The target was the DUF7355 domain-containing protein from Kanagawavirus.

Target sequence: MFPKIQEVVDVVFRQVLSNHIRQKLDSSVEAKIHAEVTGVLNIMYGDFVERVEIKHTSFTSYIEVHFNAEDPYIVWVEFDLTTATSSKGFI

Starting nanobody, numbered sequentially along the chain: EVQLQESGGGLVQAGGSLRLSCAASGSLASVLAVGWYRQAPGKQREVVAVITNTGITVYVDSVKGRFTISRDNAKNTVYLQMNSLKPEDTAVYYCNVQRSVDPGDQEWGKGTLVTVSS

Structure prediction before any mutation:
């Protein structure tokens, strides 16, 4: 079934990121989040998931989920583990 | 390579409970995630629940509050506790391991039949 954007966002925030609130985002925590998001999405949407990336700017972090479809698209989720805040987008 | 064997299926009356087991021939501690799926006659296989190697659990809406996925790494086994069973839960239940971030790097079990009578 084609992934619904809101379901992807819910997995990323409610099922994965919420378990890391107030952890310091170092390379170990980042690797855990990456593996957790990838493992859940591969089981739920395996035929559609191309890759998961975690990226950083000077001020924020975000997770990109790349879906391989005839019209490929990316769901991104901006997050901050210290304040339990998040925002989302897609392209 | 990880070989998987499901067990615990059977016939149960509606409202009853069953516990399914998925025993692995290799270590589950290093796999990325384990999923339970089900396939009812004439329907597509669908995901039911997921557990990651760090203990994150995800459920589809139709089983939330009724089913619980868990794992015992010492026994290399993943469980699906199914409570408040309904006839619509009747299906062959399969476990699947995702060994890595590569979606094709997976193994399936052979399945165990669950029949819920009304």
């Amino acid at each position: 079934m084609f992934p619904k954007i809101q379901e992807v966002v819910d997995v990323v925030f409610r099922q994965v990121l919420s378990n890391h609130i107030r952890q310091k985002l170092d390379s170990s925590v980042e690797a855990k989040i990456h593996a957790e998001v990838t493992g859940v999405l591969n089981i739920m949407y395996g035929d559609f998931v191309e890759r998961v990336e975690i990226k950083h700017t000077s001020f924020t972090s975000y997770i990109e989920v790349h879906f391989n479809a005839e019209d490929p698209y990316i769901v991104w989720v901006e997050f901050d583990l210290t304040t339990a805040t998040s925002s989302k987008g897609f392209i | 390579e990880v070989q998987l064997q499901e067990s615990g299926g059977g016939l149960v009356q509606a409202g009853g409970s069953l516990r399914l087991s998925c025993a692995a021939s290799g270590s589950l501690a290093s796999v990325l995630a384990v999923g339970w799926y089900r396939q009812a006659p004439g329907k597509q296989r669908e995901v039911v629940a997921v557990i990651t190697n760090t203990g994150i659990t995800v459920y589809v809406d139709s089983v939330k509050g009724r089913f619980t996925i868990s794992r015992d790494n010492a026994k290399n086994t993943v469980y699906l506790q199914m409570n408040s069973l309904k006839p619509e839960d009747t299906a062959v239940y399969y476990c699947n391991v995702q060994r890595s971030v590569d979606p094709g790097d997976q193994e399936w079990g052979k399945g165990t039949l669950v029949t819920v009578s009304s």

Every structure and binding outcome here was predicted from computer models of the two proteins together, and none was measured.

We began with two mutations in the binder's CDR2, N53S and I56A. Asn53 had no steady contact with the target, while Ile56 lay against the target's Gln15, Val16 and Glu36. In this variant, the binder's predicted hold was stronger, and it became the working design. The pose shifted, with Ala56 settling against the target's Val12 and Gln15. The binder's Ser53 and Thr52 gained hydrogen bonds to Glu36, and the backbone of its Thr54 bonded to Gln15 and Glu36, although its Ala33 and Val58 each gave up some packing. Smaller side chains probably let the loop sit closer, but we could not divide the credit between them.

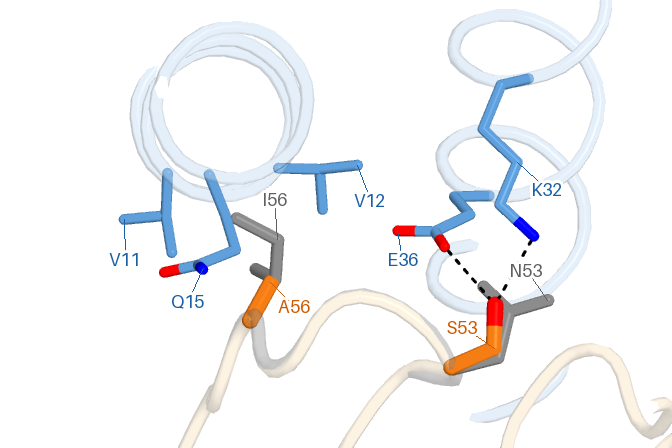
I56A and N53S near the target's Val12, Gln15 and Glu36, with the old binder laid onto the new pose, old side chains gray, new ones orange and target residues blue. Dashes in these pictures mark polar contacts in a single prediction; a bond that most other predictions lack is treated as absent in the text.

We moved to CDR1 for L32V and A33F. Leu32 rested on the target's helical Ala35 and Gly39, and Ala33 just grazed its Ile43. Due to this pair, the modelled interaction was severely undermined, and we kept the working design. No reliable pose emerged. A phenyl ring may have been too large so close to the helix, or valine too short to replace leucine.

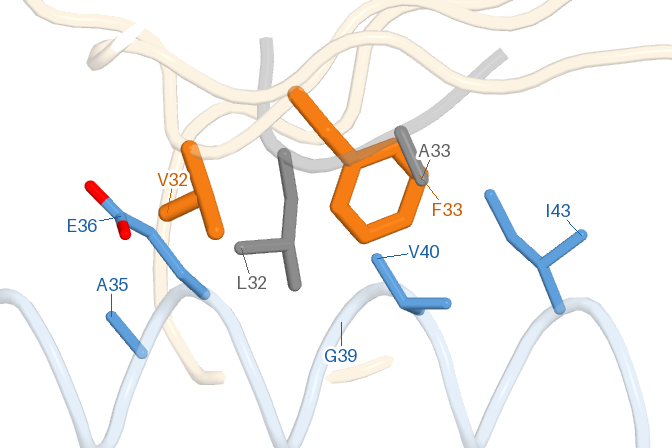
L32V and A33F beside the target's Ala35, Gly39 and Ile43.

Back in CDR2 came T54S. Thr54 bonded through its backbone to the target's Gln15 and Glu36, and its side chain both hydrogen-bonded to Glu36 and pressed against it. For predicted binding, T54S was beneficial, and we carried it forward. Serine kept the hydrogen bonds and shed only the packing on Glu36. The hydroxyl thus seemed to be the useful part, with threonine's methyl perhaps crowding a tight polar spot.

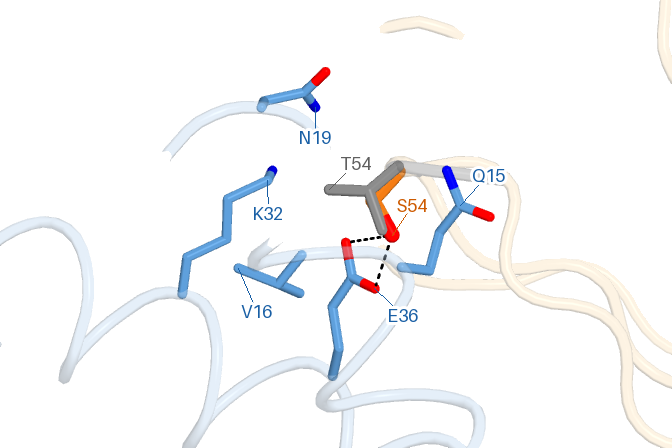
T54S with the target's Gln15, Asn19 and Glu36.

Next was A56H, at the CDR2 alanine that sat against the target's Val12 and Gln15. Predicted affinity was badly compromised, so alanine stayed. The variant could not be placed on the target with confidence. Since this was a single mutation, we could point to the histidine, whose ring probably found no room against that helix.

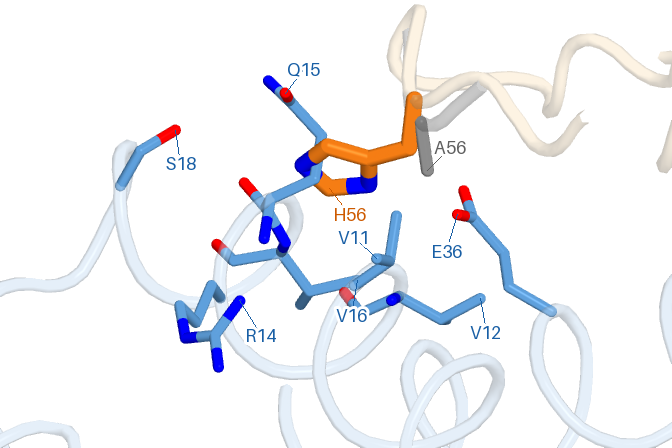
A56H laid onto the earlier pose, near the target's Val12, Gln15 and Val16.

In CDR3, P103L replaced a proline that only brushed the target's Asn42. In the P103L variant, the binder's computed hold was essentially unchanged, and we did not adopt it. Leucine packed against Asn42, but the binder's Gln98 lost its contact with the target's Ile43, so the gain and loss may have cancelled.

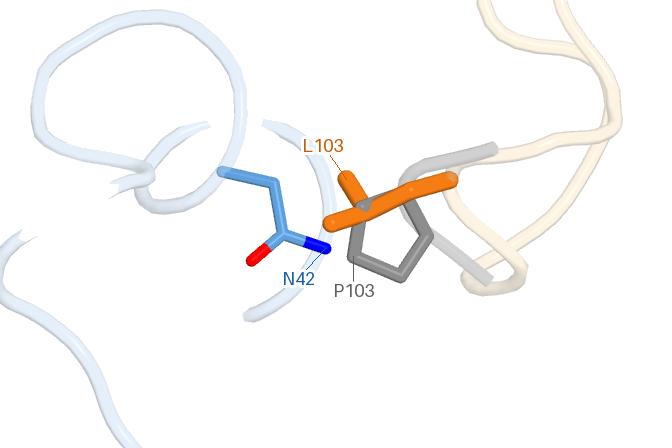
P103L beside the target's Asn42.

P103H put a polar ring in place of that same lightly touching proline. With this mutation, the predicted interaction was largely undisturbed, and proline remained. Histidine lay against the target's Asn42 and Gly46 and hydrogen-bonded to Asp47, while the binder's Val58 traded the target's Val8 for Pro3. Those additions brought no clear benefit, perhaps because a bond at an exposed edge merely replaces one to water.

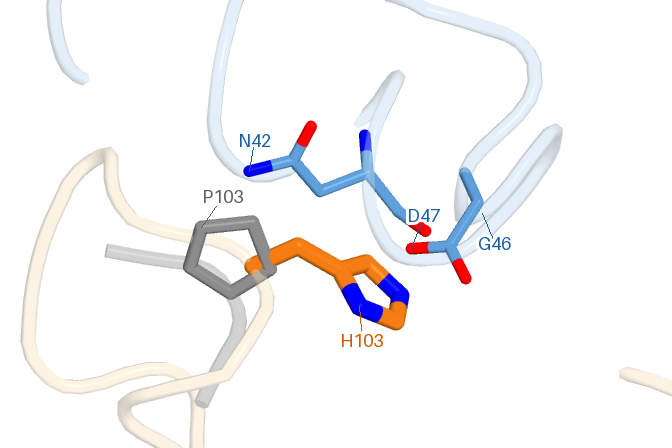
P103H with the target's Asn42, Gly46 and Asp47.

We then combined A56V in CDR2 with V101L in CDR3. Ala56 touched the target's Val12 and Gln15, while Val101 packed on Ala35 and Thr38 and made a backbone hydrogen bond to Asn42. For modelled binding, the combination was harmful, and we set it aside. Leu101 kept the packing but lost the bond, and Val56 now met Gln15 and Val16. The binder's Ser53 lost its bond to Glu36, and its Ser54 lost its backbone bonds to Gln15 and Glu36. Its Val58 reached the target's Val11, but its Asp61 came near the like-charged Glu7. The losses clustered in CDR2, suggesting that valine had pushed that loop away, though neither mutation was tested alone.

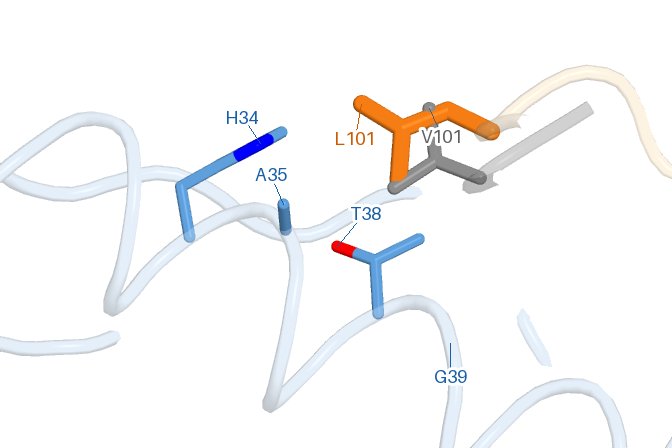
V101L near the target's His34, Ala35 and Thr38.

Another variant paired A33F with S54N. Ala33 in CDR1 scarcely reached the target's Ile43, whereas Ser54 in CDR2 was hydrogen-bonded to its Gln15 and Glu36. Expected affinity was heavily compromised, and the working design stood. The model offered no dependable arrangement. Phenylalanine at 33 had now appeared in two such variants, but the longer asparagine could also have disrupted the bonds around position 54.

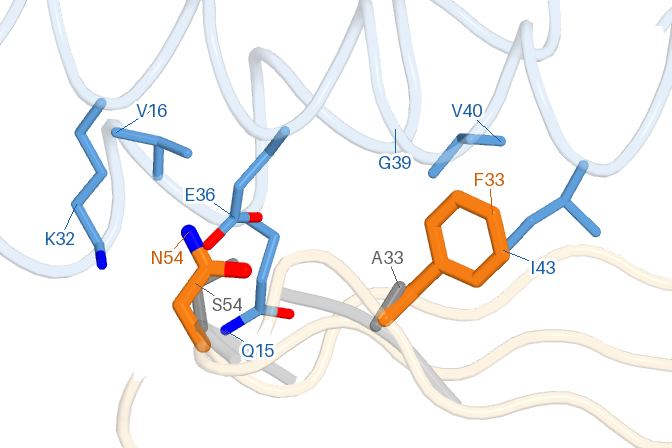
S54N and A33F laid onto the earlier pose, near the target's Gln15, Glu36, Gly39 and Ile43.

Then came S53W and V101R. Ser53 hydrogen-bonded to the target's Glu36, and Val101 lay on Ala35 and Thr38 with its backbone bonded to Asn42. In this variant, the binder's predicted hold was far weaker, and neither mutation was kept. Without a trustworthy pose, we could only infer why. Tryptophan replaced a small hydroxyl with a large ring, arginine put a long, charged chain on an uncharged patch, and either might have been enough.

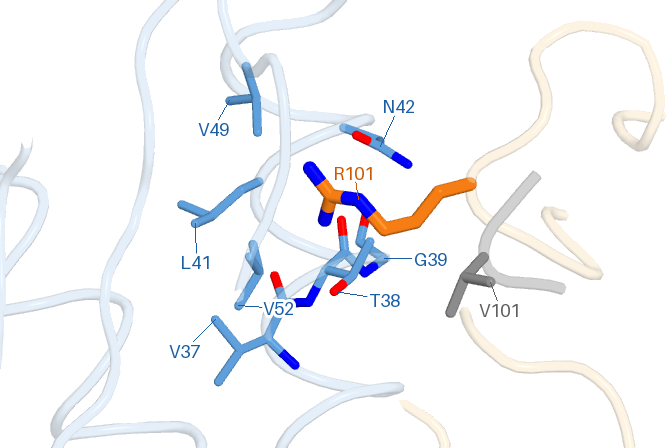
V101R laid onto the earlier pose, near the target's Thr38, Gly39 and Asn42.

T52Y and A56N both fell in CDR2. Thr52 leaned on the target's Glu36 and hydrogen-bonded to it, while Ala56 rested against Val12 and Gln15. Due to these mutations, the computed interaction was greatly undermined, so we discarded them. The binder found no convincing position. Both side chains had grown where the loop approached the target closely, making crowding a plausible cause.

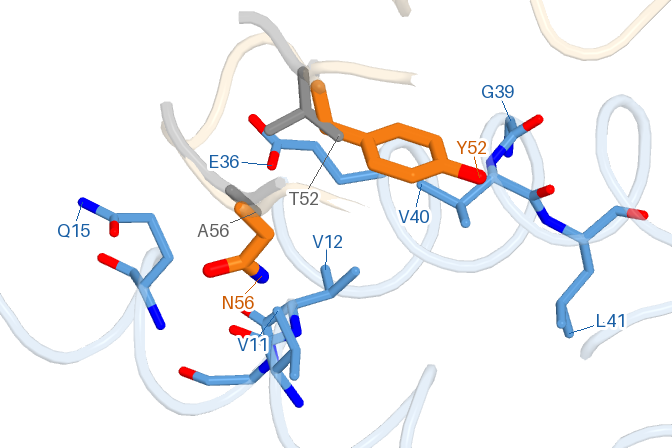
T52Y and A56N laid onto the earlier pose, near the target's Val12, Gln15 and Glu36.

We returned to CDR3 with R99L, V101L and Q106N. Arg99 and Gln106 had no lasting contact with the target, and Val101 still had its packing on Ala35 and Thr38 and its backbone bond to Asn42. For predicted binding, the trio was beneficial, and this became the working design. Leu101 gave up the bond but extended its packing to the target's His34, while Leu99 and Asn106 made no steady contact. The binder's Ala33 and Pro103 also settled onto the target's Gly39 and Asn42, respectively. Leucine's longer reach may have helped, though the other mutations could have acted through the loop's shape. Its presence here also made A56V the likelier cause of the earlier setback with V101L.

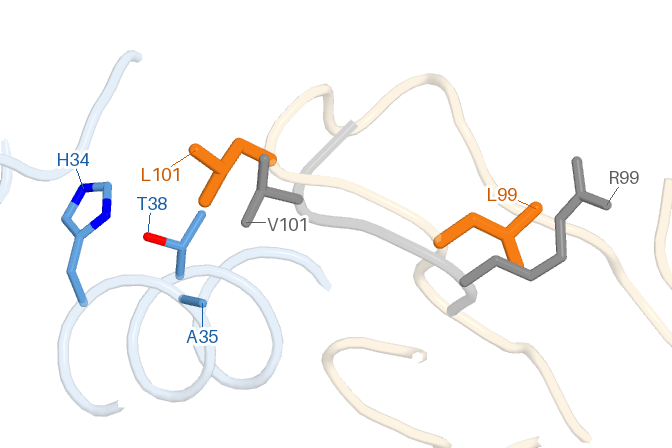
V101L and R99L, with the target's His34, Ala35 and Thr38.

The following variant changed every CDR, through A33F, V50Y and P103N. Ala33 sat on the target's Gly39, Val50 on its nonpolar Val40, Ile43 and Met44, and Pro103 on its Asn42. Modelled affinity was severely compromised, and the working design stayed. No credible complex formed. Position 103 had tolerated other residues, so suspicion fell on the aromatic rings, introduced where small side chains already met the helix.

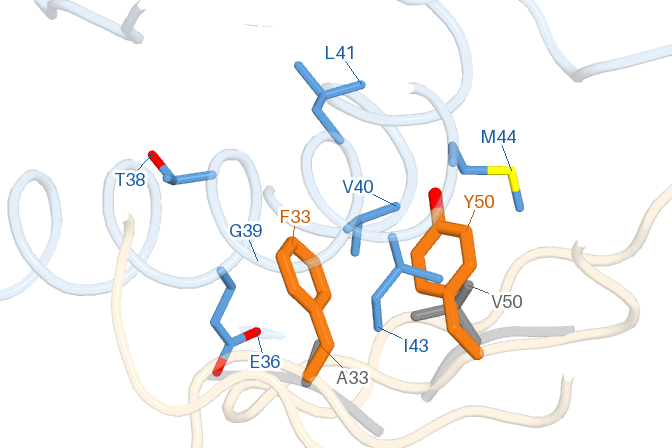
A33F and V50Y laid onto the earlier pose, near the target's Gly39, Val40, Ile43 and Met44.

Y59S removed a CDR2 ring that made only glancing contact with the target's Pro3. In the Y59S variant, the binder's expected hold was about the same, and we retained tyrosine. Serine had no steady contact with the target, suggesting that the ring had contributed little to the interface.

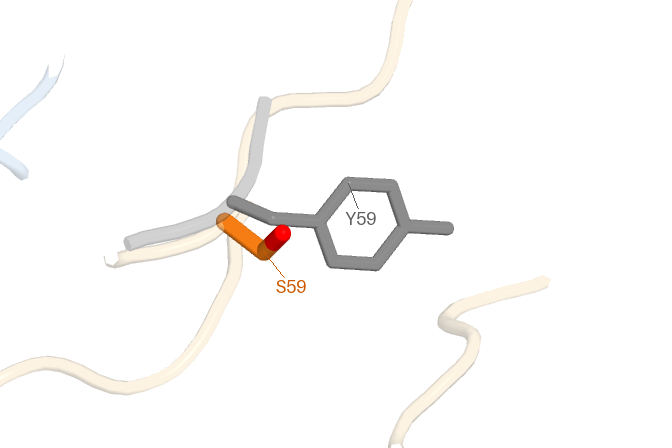
Y59S, with no target residue close enough to be drawn.

A56S added a hydroxyl to the CDR2 alanine, which by now nestled against the target's Val11, Val12 and Gln15. Due to A56S, the predicted interaction was undermined, and alanine stayed. Serine still touched Gln15 and gained a hydrogen bond to the target's Asn19, but it lost both valines. The binder's Ser54 also lost its backbone bonds to Gln15 and Asn19. Apparently this site favored a residue that was nonpolar as well as small, and the new bond did not repay what it displaced.

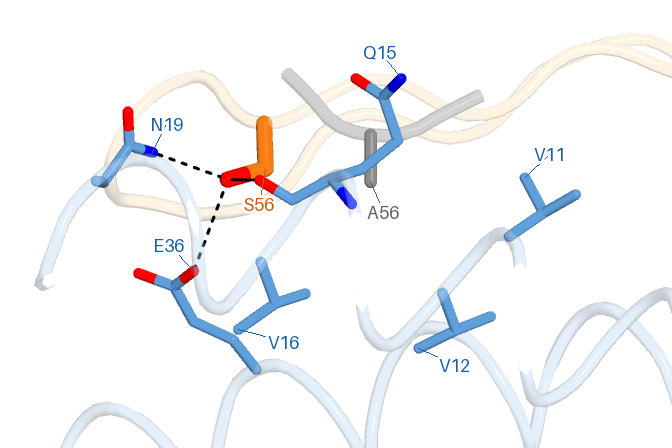
A56S among the target's Val11, Val12, Gln15 and Asn19.

Nearby, V58I lengthened a CDR2 side chain that packed on the target's Pro3, Val40 and Met44. For computed binding, V58I was essentially inconsequential, and we kept valine. Isoleucine preserved those contacts and added Val11. This nonpolar patch seemed to have room for another carbon without rewarding it.

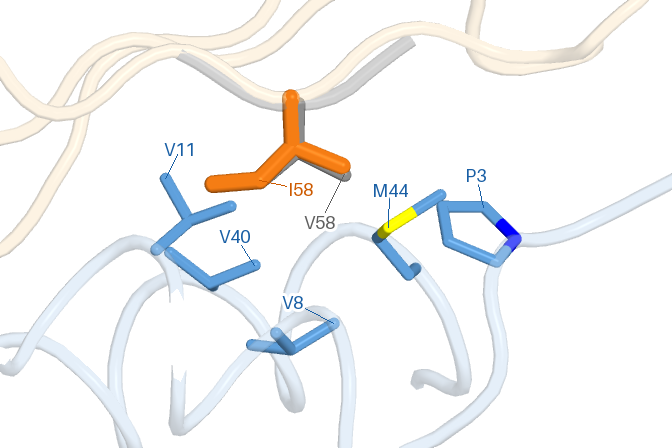
V58I with the target's Pro3, Val11, Val40 and Met44.

S54T restored the original threonine in CDR2. Ser54 had been bonding through its backbone to the target's Gln15, Asn19 and Glu36, and through its hydroxyl to Glu36. Predicted affinity was compromised, so serine remained. Threonine again pressed on Glu36, and the backbone bond to Asn19 disappeared. The comparison had now favored serine in both directions, supporting the idea that the methyl hindered the loop's fit.

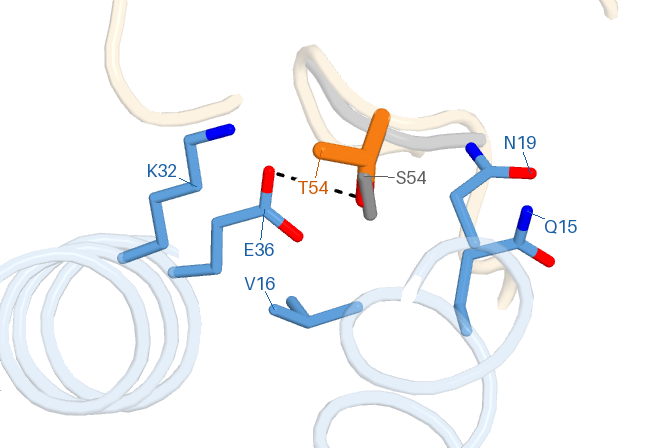
S54T beside the target's Gln15, Asn19 and Glu36.

We also tried V58I together with S100G and G104R in CDR3. Val58 lay on the target's Pro3, Val40 and Met44, while Ser100 and Gly104 had no steady partner there. In this variant, the binder's modelled hold was little changed, and the working design stood. Ile58 now met the target's Val8, Val11 and Met44, Gly100 skimmed Asn42, and Arg104 made no lasting contact. The binder's Leu101 gained a backbone bond to Asn42, but these rearrangements apparently added up to little.

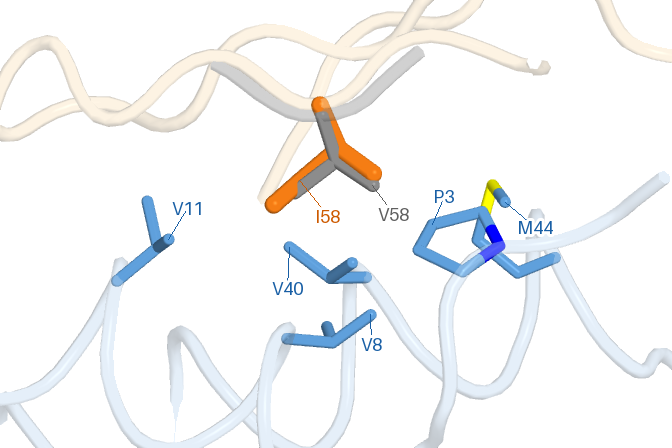
V58I with the target's Val8, Val11 and Met44.

The best design overall therefore carried N53S, T54S, I56A, R99L, V101L and Q106N. It was predicted to bind far better than the starting nanobody, with moderate confidence in the modelled interface.

Final sequence: EVQLQESGGGLVQAGGSLRLSCAASGSLASVLAVGWYRQAPGKQREVVAVITSSGATVYVDSVKGRFTISRDNAKNTVYLQMNSLKPEDTAVYYCNVQLSLDPGDNEWGKGTLVTVSS

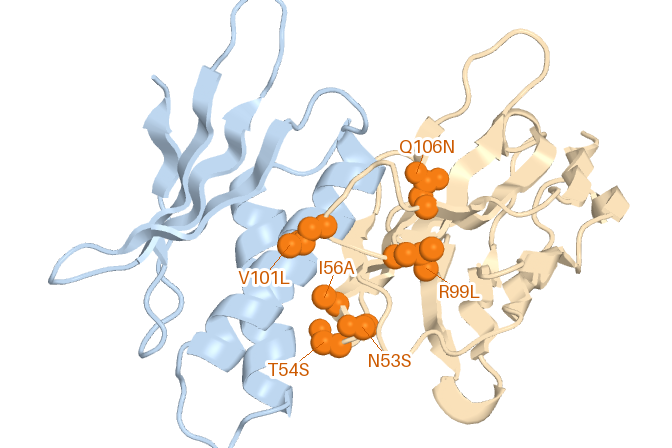
The whole final complex, with the target pale blue, the binder pale orange and side chains that differ from the start as orange spheres.

So what did this target want? The predictions favored a compact CDR2 close against its helices. The binder's Thr52, Ser53 and Ser54 offered small hydroxyl side chains to the target's Glu36, with Ser53 also reaching Lys32 and the backbone of Ser54 bonding to Gln15, Asn19 and Glu36. At binder position 56, alanine suited the target's Val11, Val12 and Gln15 best among the residues tried.

Around that center, the models favored aliphatic packing. The binder's Leu32 and Ala33 covered the target's Gly39, its Val50 and Val58 met Val40 and Met44, and its Leu101 lay along His34, Ala35 and Thr38. The binder's Tyr37 and Gln98 hydrogen-bonded to the target's Ile43 backbone and Asn42, respectively, and its framework Val47, Val60 and Asp61 met the target's N-terminus, though none of these was varied.

The predictions argued against even an extra methyl at binder position 54, and against bulk or polarity at 56. Aromatic rings at 33, 50, 52 and 53 and arginine at 101 also looked risky, although they were only tested alongside other mutations. Extra contacts at 58 and 103 earned little. What the models favored most clearly was side chains small enough to let CDR2 make its hydrogen bonds.